Tuning a nanobody against a fibronectin type-III domain protein

The target is a fibronectin type-III domain-containing protein from Hoylesella buccalis.

Target sequence: MKDKIIKYLCALFAILLMASCYDRDIIDSKEFNHFMPPVENVTLQDADNSVTLSWTVPKDIPEDIVRPARIEIQVVENGIYRQKVTLSETDPSHADIKVEAGKPYRFIIKMVSSIKNENRVKGESDQIYSKGVIVSR

Starting nanobody, numbered sequentially rather than by an antibody scheme: QVQLVESGGGLVQAGGSLRLSCAASGSNRRFDQMGWYRQAPGKQRELVAAINDLVGTRYADSVKGRFTLSRDNAKNTVYLQMNSLKPEDTAVYYCNVDGRPEYWGQGTQVTVSS

However plausible they look, all structures and binding effects here are computed, not measured.

The first candidate makes two substitutions in the binder's CDR3 loop, P101T and E102W. On this prediction, they would make binding stronger. P101 rests against target R70 and Q127, whereas T101 has no lasting partner. Position 102 goes the other way, as an unengaged glutamate becomes a tryptophan lying against target R70 and T86. Binder D98 also gains a salt bridge to target K84, and binder R100 no longer crowds that lysine's positive charge. Packing and electrostatics may both contribute. The pair becomes the baseline, the best design so far.

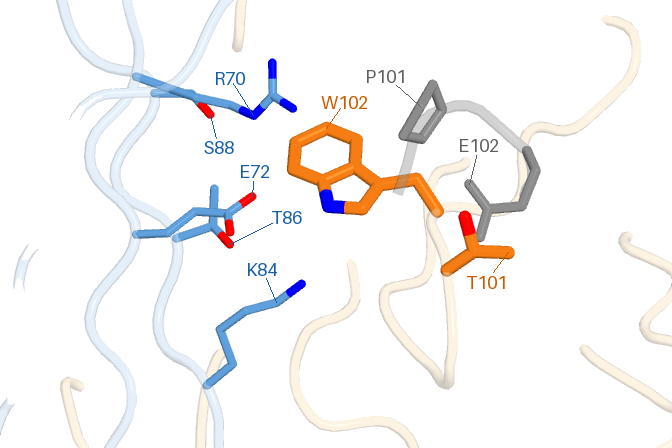
E102W and P101T near target R70, K84 and T86, with the old binder laid onto the new pose, old side chains gray, new ones orange and target residues blue. The close-ups each come from a single predicted structure, whose polar contacts are dashed; the description keeps to bonds found in a majority of the models.

The next candidate combines R58K in CDR2 with W102P. If these go ahead, the baseline is expected to remain much the better binder. Binder R58 touches target L87 and forms a salt bridge with E89, while binder W102 covers target R70 and T86. The variant has no reliable placement. Lysine keeps the charge but lacks arginine's reach, and proline removes the aromatic surface, so either could be responsible.

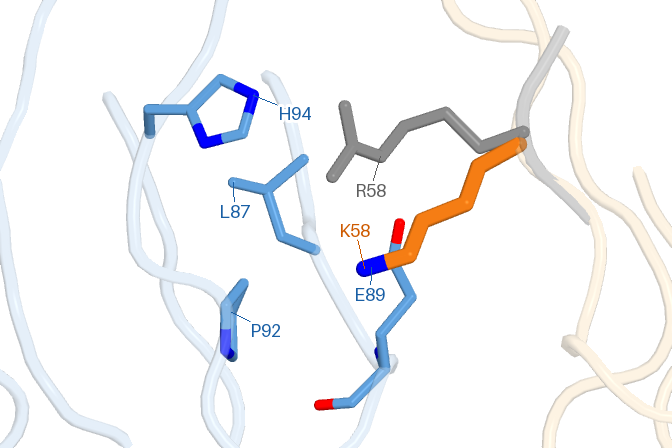
R58K laid onto the earlier pose, near target L87 and E89.

Another candidate changes all three loops with D32N, N52E and D98Y. Its predicted engagement with the target fades sharply. In the baseline, binder D32 hydrogen-bonds to target Y81, binder N52 to target Q83, and both to the target's K84 backbone. Binder D98 pairs with that lysine's charge. No convincing pose survives, perhaps because so much of this polar network changes at once.

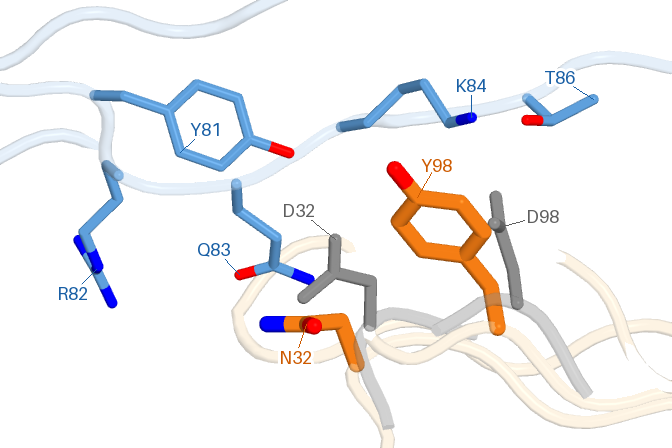
D98Y and D32N laid onto the earlier pose, near target Y81, K84 and T86.

Grafting the CDR2 substitution L54N onto the baseline greatly loosens its modelled grip. L54 nestles among target V75, Q83, V85 and I97, and its backbone bonds to that of target K98. With asparagine, the binder cannot be placed with confidence. The side chains are similar in size, which suggests that this largely hydrophobic patch is a poor home for a polar amide.

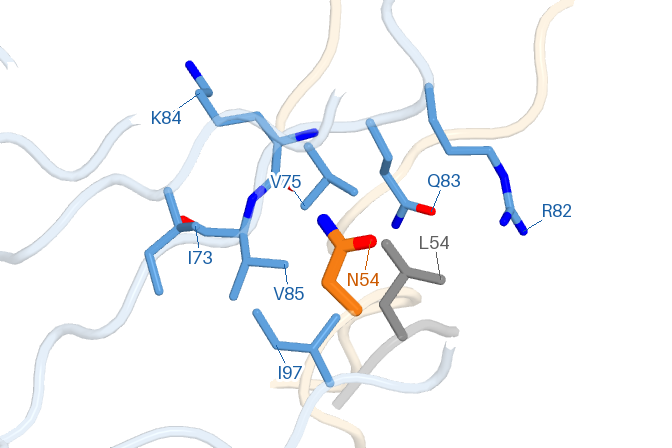
L54N laid onto the earlier pose, among target V75, V85 and I97.

Under R100E, in CDR3, the interface is predicted to become far weaker. Binder R100 has no persistent contact with the target, yet reversing its charge leaves no dependable pose. The contacts do not explain this result.

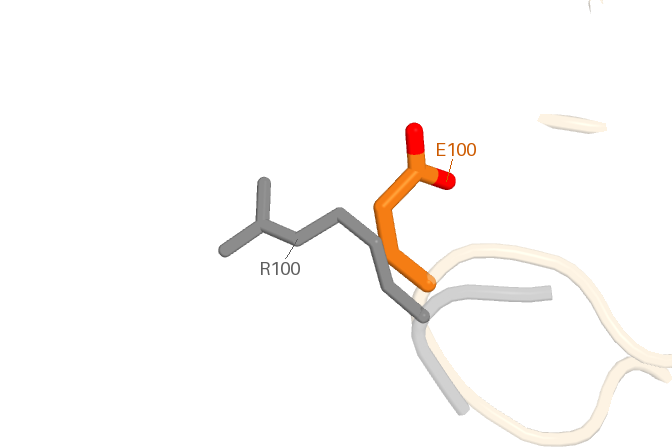
R100E laid onto the earlier pose, with no target residue close enough to draw.

After R29S, D98N and W102E, the binder is expected to hold on more tightly than the baseline does. Position 29, in CDR1, has no steady partner either way. N98 gives up the salt bridge to target K84 but keeps the hydrogen bond to T86. The restored E102 trades tryptophan's packing for a salt bridge with target R70, a natural partner for an acid. Binder D32 and N52 lose backbone-mediated bonds to target Q83 and K84, respectively. The new charge pair may outweigh these losses, though no substitution can take sole credit. All three enter the baseline, alongside T101.

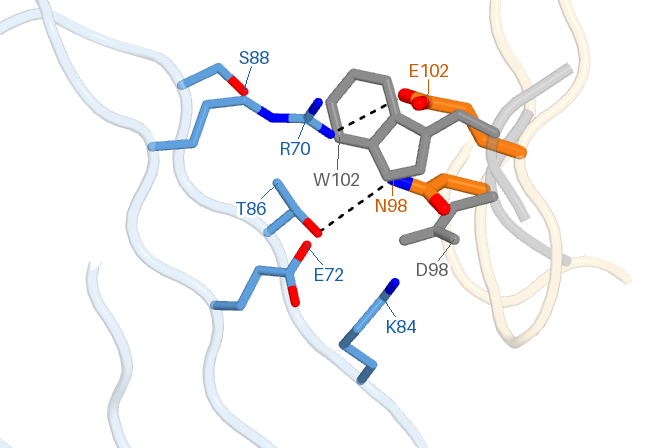
W102E and D98N near target R70, K84 and T86.

Next come L54W and R100H. On this prediction, they would make binding much weaker. Binder L54 fits against target V75, R82, Q83, V85 and I97, while binder R100 still has no regular partner. The variant finds no trustworthy pose. Tryptophan may be too bulky for the patch, but position 100 has already proved sensitive, so the cause stays open.

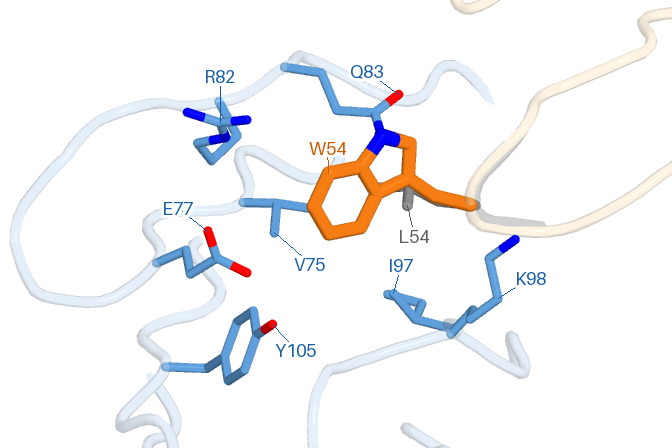
L54W near target V75, R82, Q83 and I97.

If L54G goes ahead, the baseline will be by far the better binder in the model. Glycine removes the whole side chain that meets target V75, V85 and I97, and no clear binding arrangement remains. It could in principle still make the backbone bond to target K98, so side-chain packing seems to be what is missing.

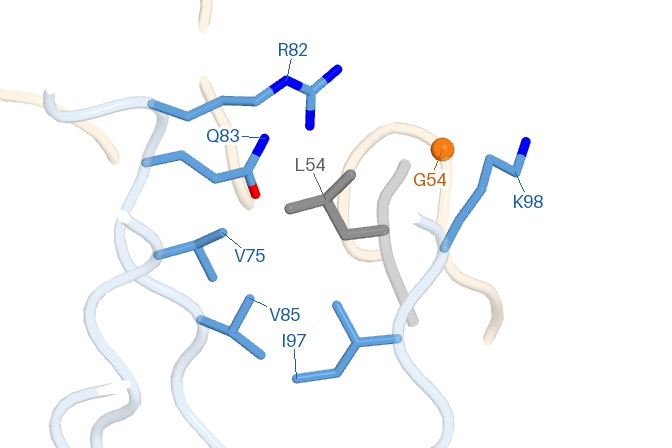
L54G laid onto the earlier pose, near target V75, V85 and I97.

The L54F variant's predicted engagement with the target intensifies. Phenylalanine keeps leucine's contacts with target V75, R82, Q83 and I97 and the backbone bond to K98, though it lets go of V85. Binder D32 gains hydrogen bonds to target Y81 and the K84 backbone, which binder N52 also reaches again, while binder R58 loses a bond to the target's H94 backbone. A flat, moderately large hydrophobic ring may fill the patch in a way that seats its polar neighbors better. F54 joins the baseline.

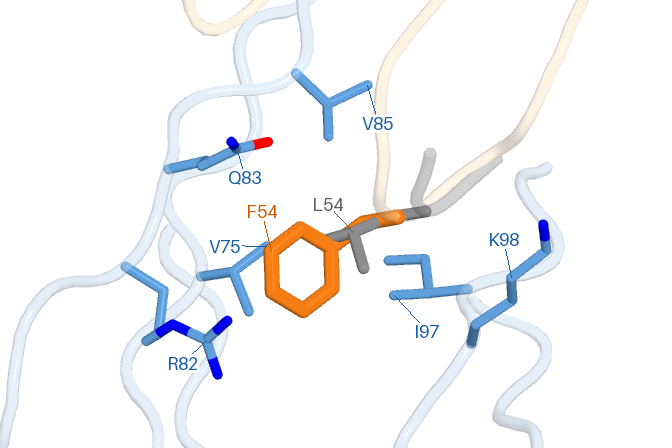
L54F among target V75, R82, Q83, V85 and I97.

Grafting D32N and F54L onto this baseline loosens its computed grip. Leucine recovers the contact with target V85. N32 still leans on target Q83 but loses the hydrogen bonds to Y81 and the K84 backbone, possibly because an amide is a poorer acceptor than a carboxylate. Binder N52 and D53 also lose hydrogen bonds, although R58 gains contacts. Since returning to leucine already undoes an improvement, the cost of D32N itself is unclear.

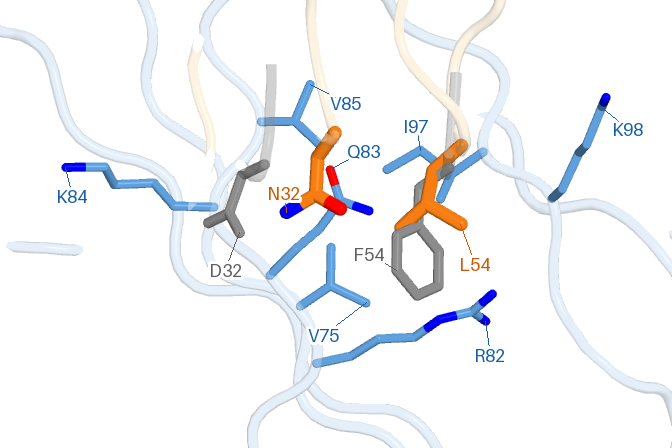
F54L and D32N near target V75, Q83, K84 and I97.

Under R58K and N98D, the modelled interface becomes far weaker. Binder R58 bonds to the target's T86 backbone, lies against L87 and pairs with E89, while binder N98 bonds to target T86. The variant has no credible pose. Earlier baselines accommodate aspartate at 98, so suspicion falls on lysine, which may be unable to span arginine's partners.

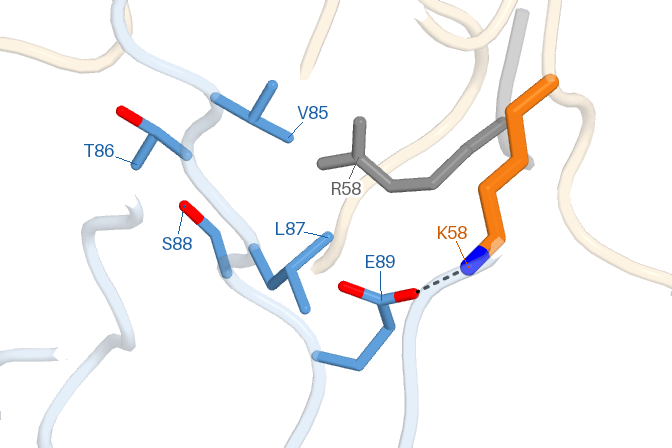
R58K near target T86, L87 and E89.

After N98Y alone, the binder is predicted to hold on much more loosely than the baseline does. Tyrosine abandons the hydrogen bond to target T86 and settles against K84. The pose shifts, and the binder loses the links from its N52, R58 and G99 to target Q83, L87 and K84, respectively. The ring is probably too large for a site that accepts asparagine or aspartate.

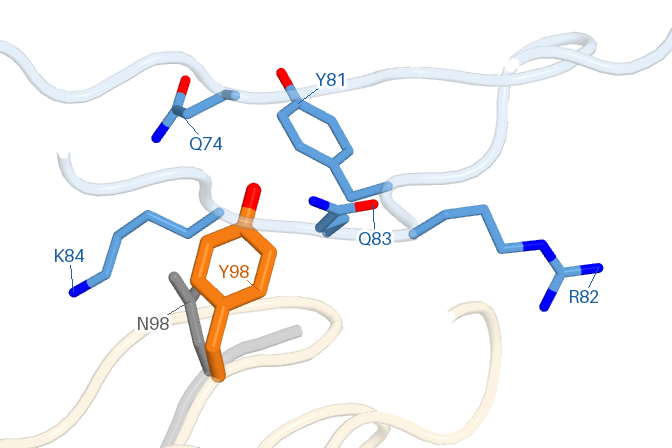
N98Y near target Y81, Q83 and K84, with the old binder laid onto the new pose.

Another candidate pairs F54L with R58K. On this prediction, binding would be far weaker. The substitutions alter both the ring against target V75 and I97 and the arginine reaching target E89, and no reliable pose emerges. This sequence differs from the previous baseline, which has L54 and a defined pose, only by R58K. That points to the lysine and suggests that positive charge alone is not enough at 58.

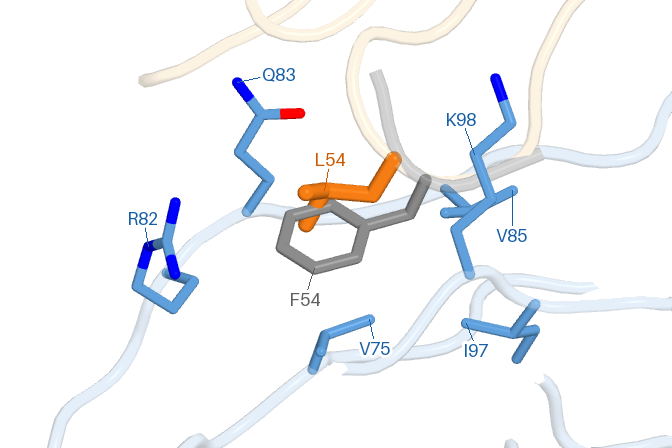
F54L laid onto the earlier pose, near target V75, V85 and I97.

If D32G and R58D go ahead, the baseline is expected to stay the better binder by a wide margin. Glycine strips away the side chain that bonds to target Y81 and the K84 backbone. Aspartate puts a negative charge where arginine pairs with target E89, plausibly turning attraction into repulsion. Either could explain why the variant lacks a convincing placement.

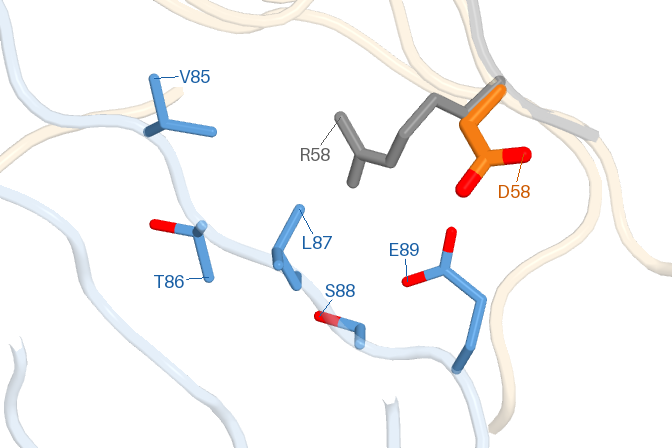
R58D laid onto the earlier pose, near target T86, L87 and E89.

The D32Q variant's computed engagement with the target fades steeply. Glutamine touches and hydrogen-bonds to target Q83, but aspartate's bonds to target Y81 and the K84 backbone disappear. The binder shifts, its Y37 gaining a bond to the target's S88 backbone while its N52 and D53 lose their bonds to target Q83. A longer, neutral side chain seems to pull this network out of alignment.

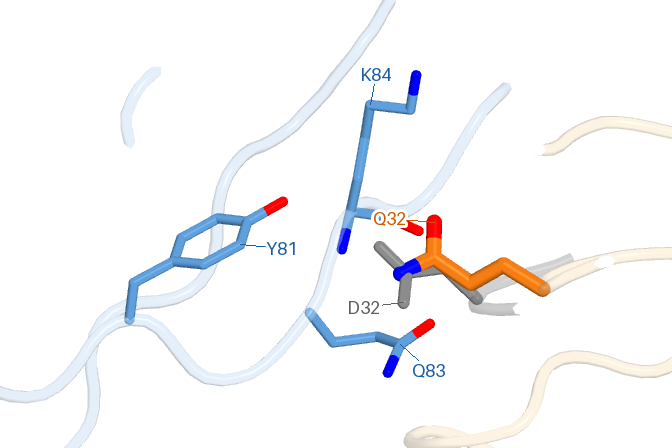
D32Q beside target Y81, Q83 and K84.

Grafting D32N, N98D and E102R onto the baseline severely loosens its predicted grip. The first two alter the binder's hydrogen-bonding partners for target Y81 and T86. The third replaces the acid paired with target R70 by another arginine. Repulsion there is a reasonable guess, but with no dependable pose the effects cannot be separated.

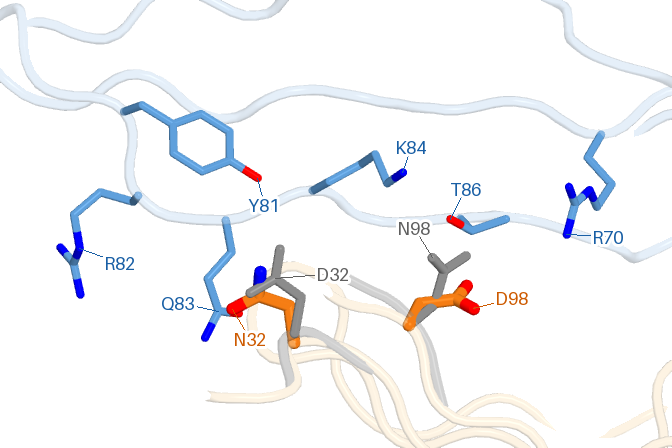
D32N and N98D laid onto the earlier pose, near target Y81, K84 and T86.

Under N52K and R58S, both in CDR2, the interface is expected to become much weaker. Binder K52 bonds to the target's T86 backbone in place of asparagine's contacts with target Q83, K84 and V85, and serine keeps none of arginine's partners. In the shifted pose, binder framework residues Y37, Q44 and R45 find new contacts, but binder D32 loses its hold on target Y81, Q83 and K84. The gains apparently cannot replace what the loops give up.

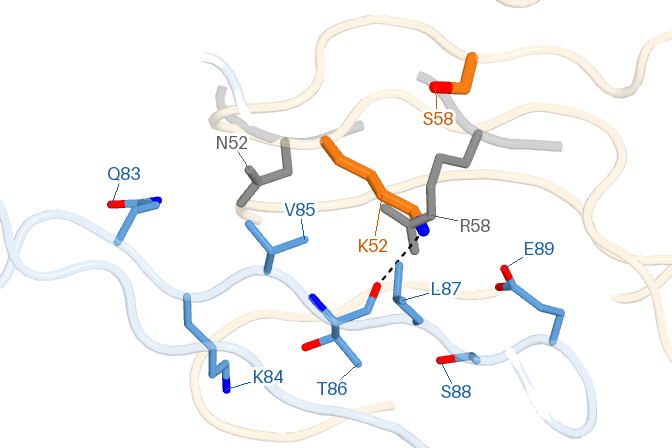
N52K and R58S along target Q83 through E89.

The best design overall is the baseline established by L54F. It carries R29S, L54F, D98N and P101T, has a confidently modelled interface, and is predicted to bind far better than the starting nanobody.

Final sequence: QVQLVESGGGLVQAGGSLRLSCAASGSNSRFDQMGWYRQAPGKQRELVAAINDFVGTRYADSVKGRFTLSRDNAKNTVYLQMNSLKPEDTAVYYCNVNGRTEYWGQGTQVTVSS

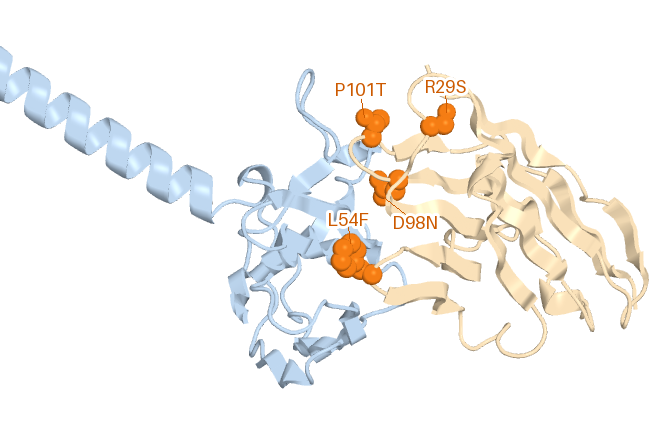
The final complex, with the target pale blue, the binder pale orange and side chains that differ from the start as orange spheres.

The predictions favor a binder that combines hydrogen bonds along target Y81 to T86 with hydrophobic packing near target V75 and I97. At binder position 54, phenylalanine does best and leucine is workable. Short polar side chains carry the hydrogen bonds: D32 to target Y81 and K84, N52 and D53 to target Q83, and Q33 and N98 to target T86. Binder R58 and E102 supply opposite charges for target E89 and R70, while framework Y37 and L47 add support at target S88 and E89.

The predictions argue against asparagine or glycine at binder position 54, glutamine at 32, tyrosine at 98 and even the conservative lysine at 58. Tryptophan at 54, long charged residues at 52, and proline or arginine at 102 are also suspect, though they appear only in combinations. Binder R100 is best kept too: it has no steady contact, yet making it acidic sharply weakens predicted binding.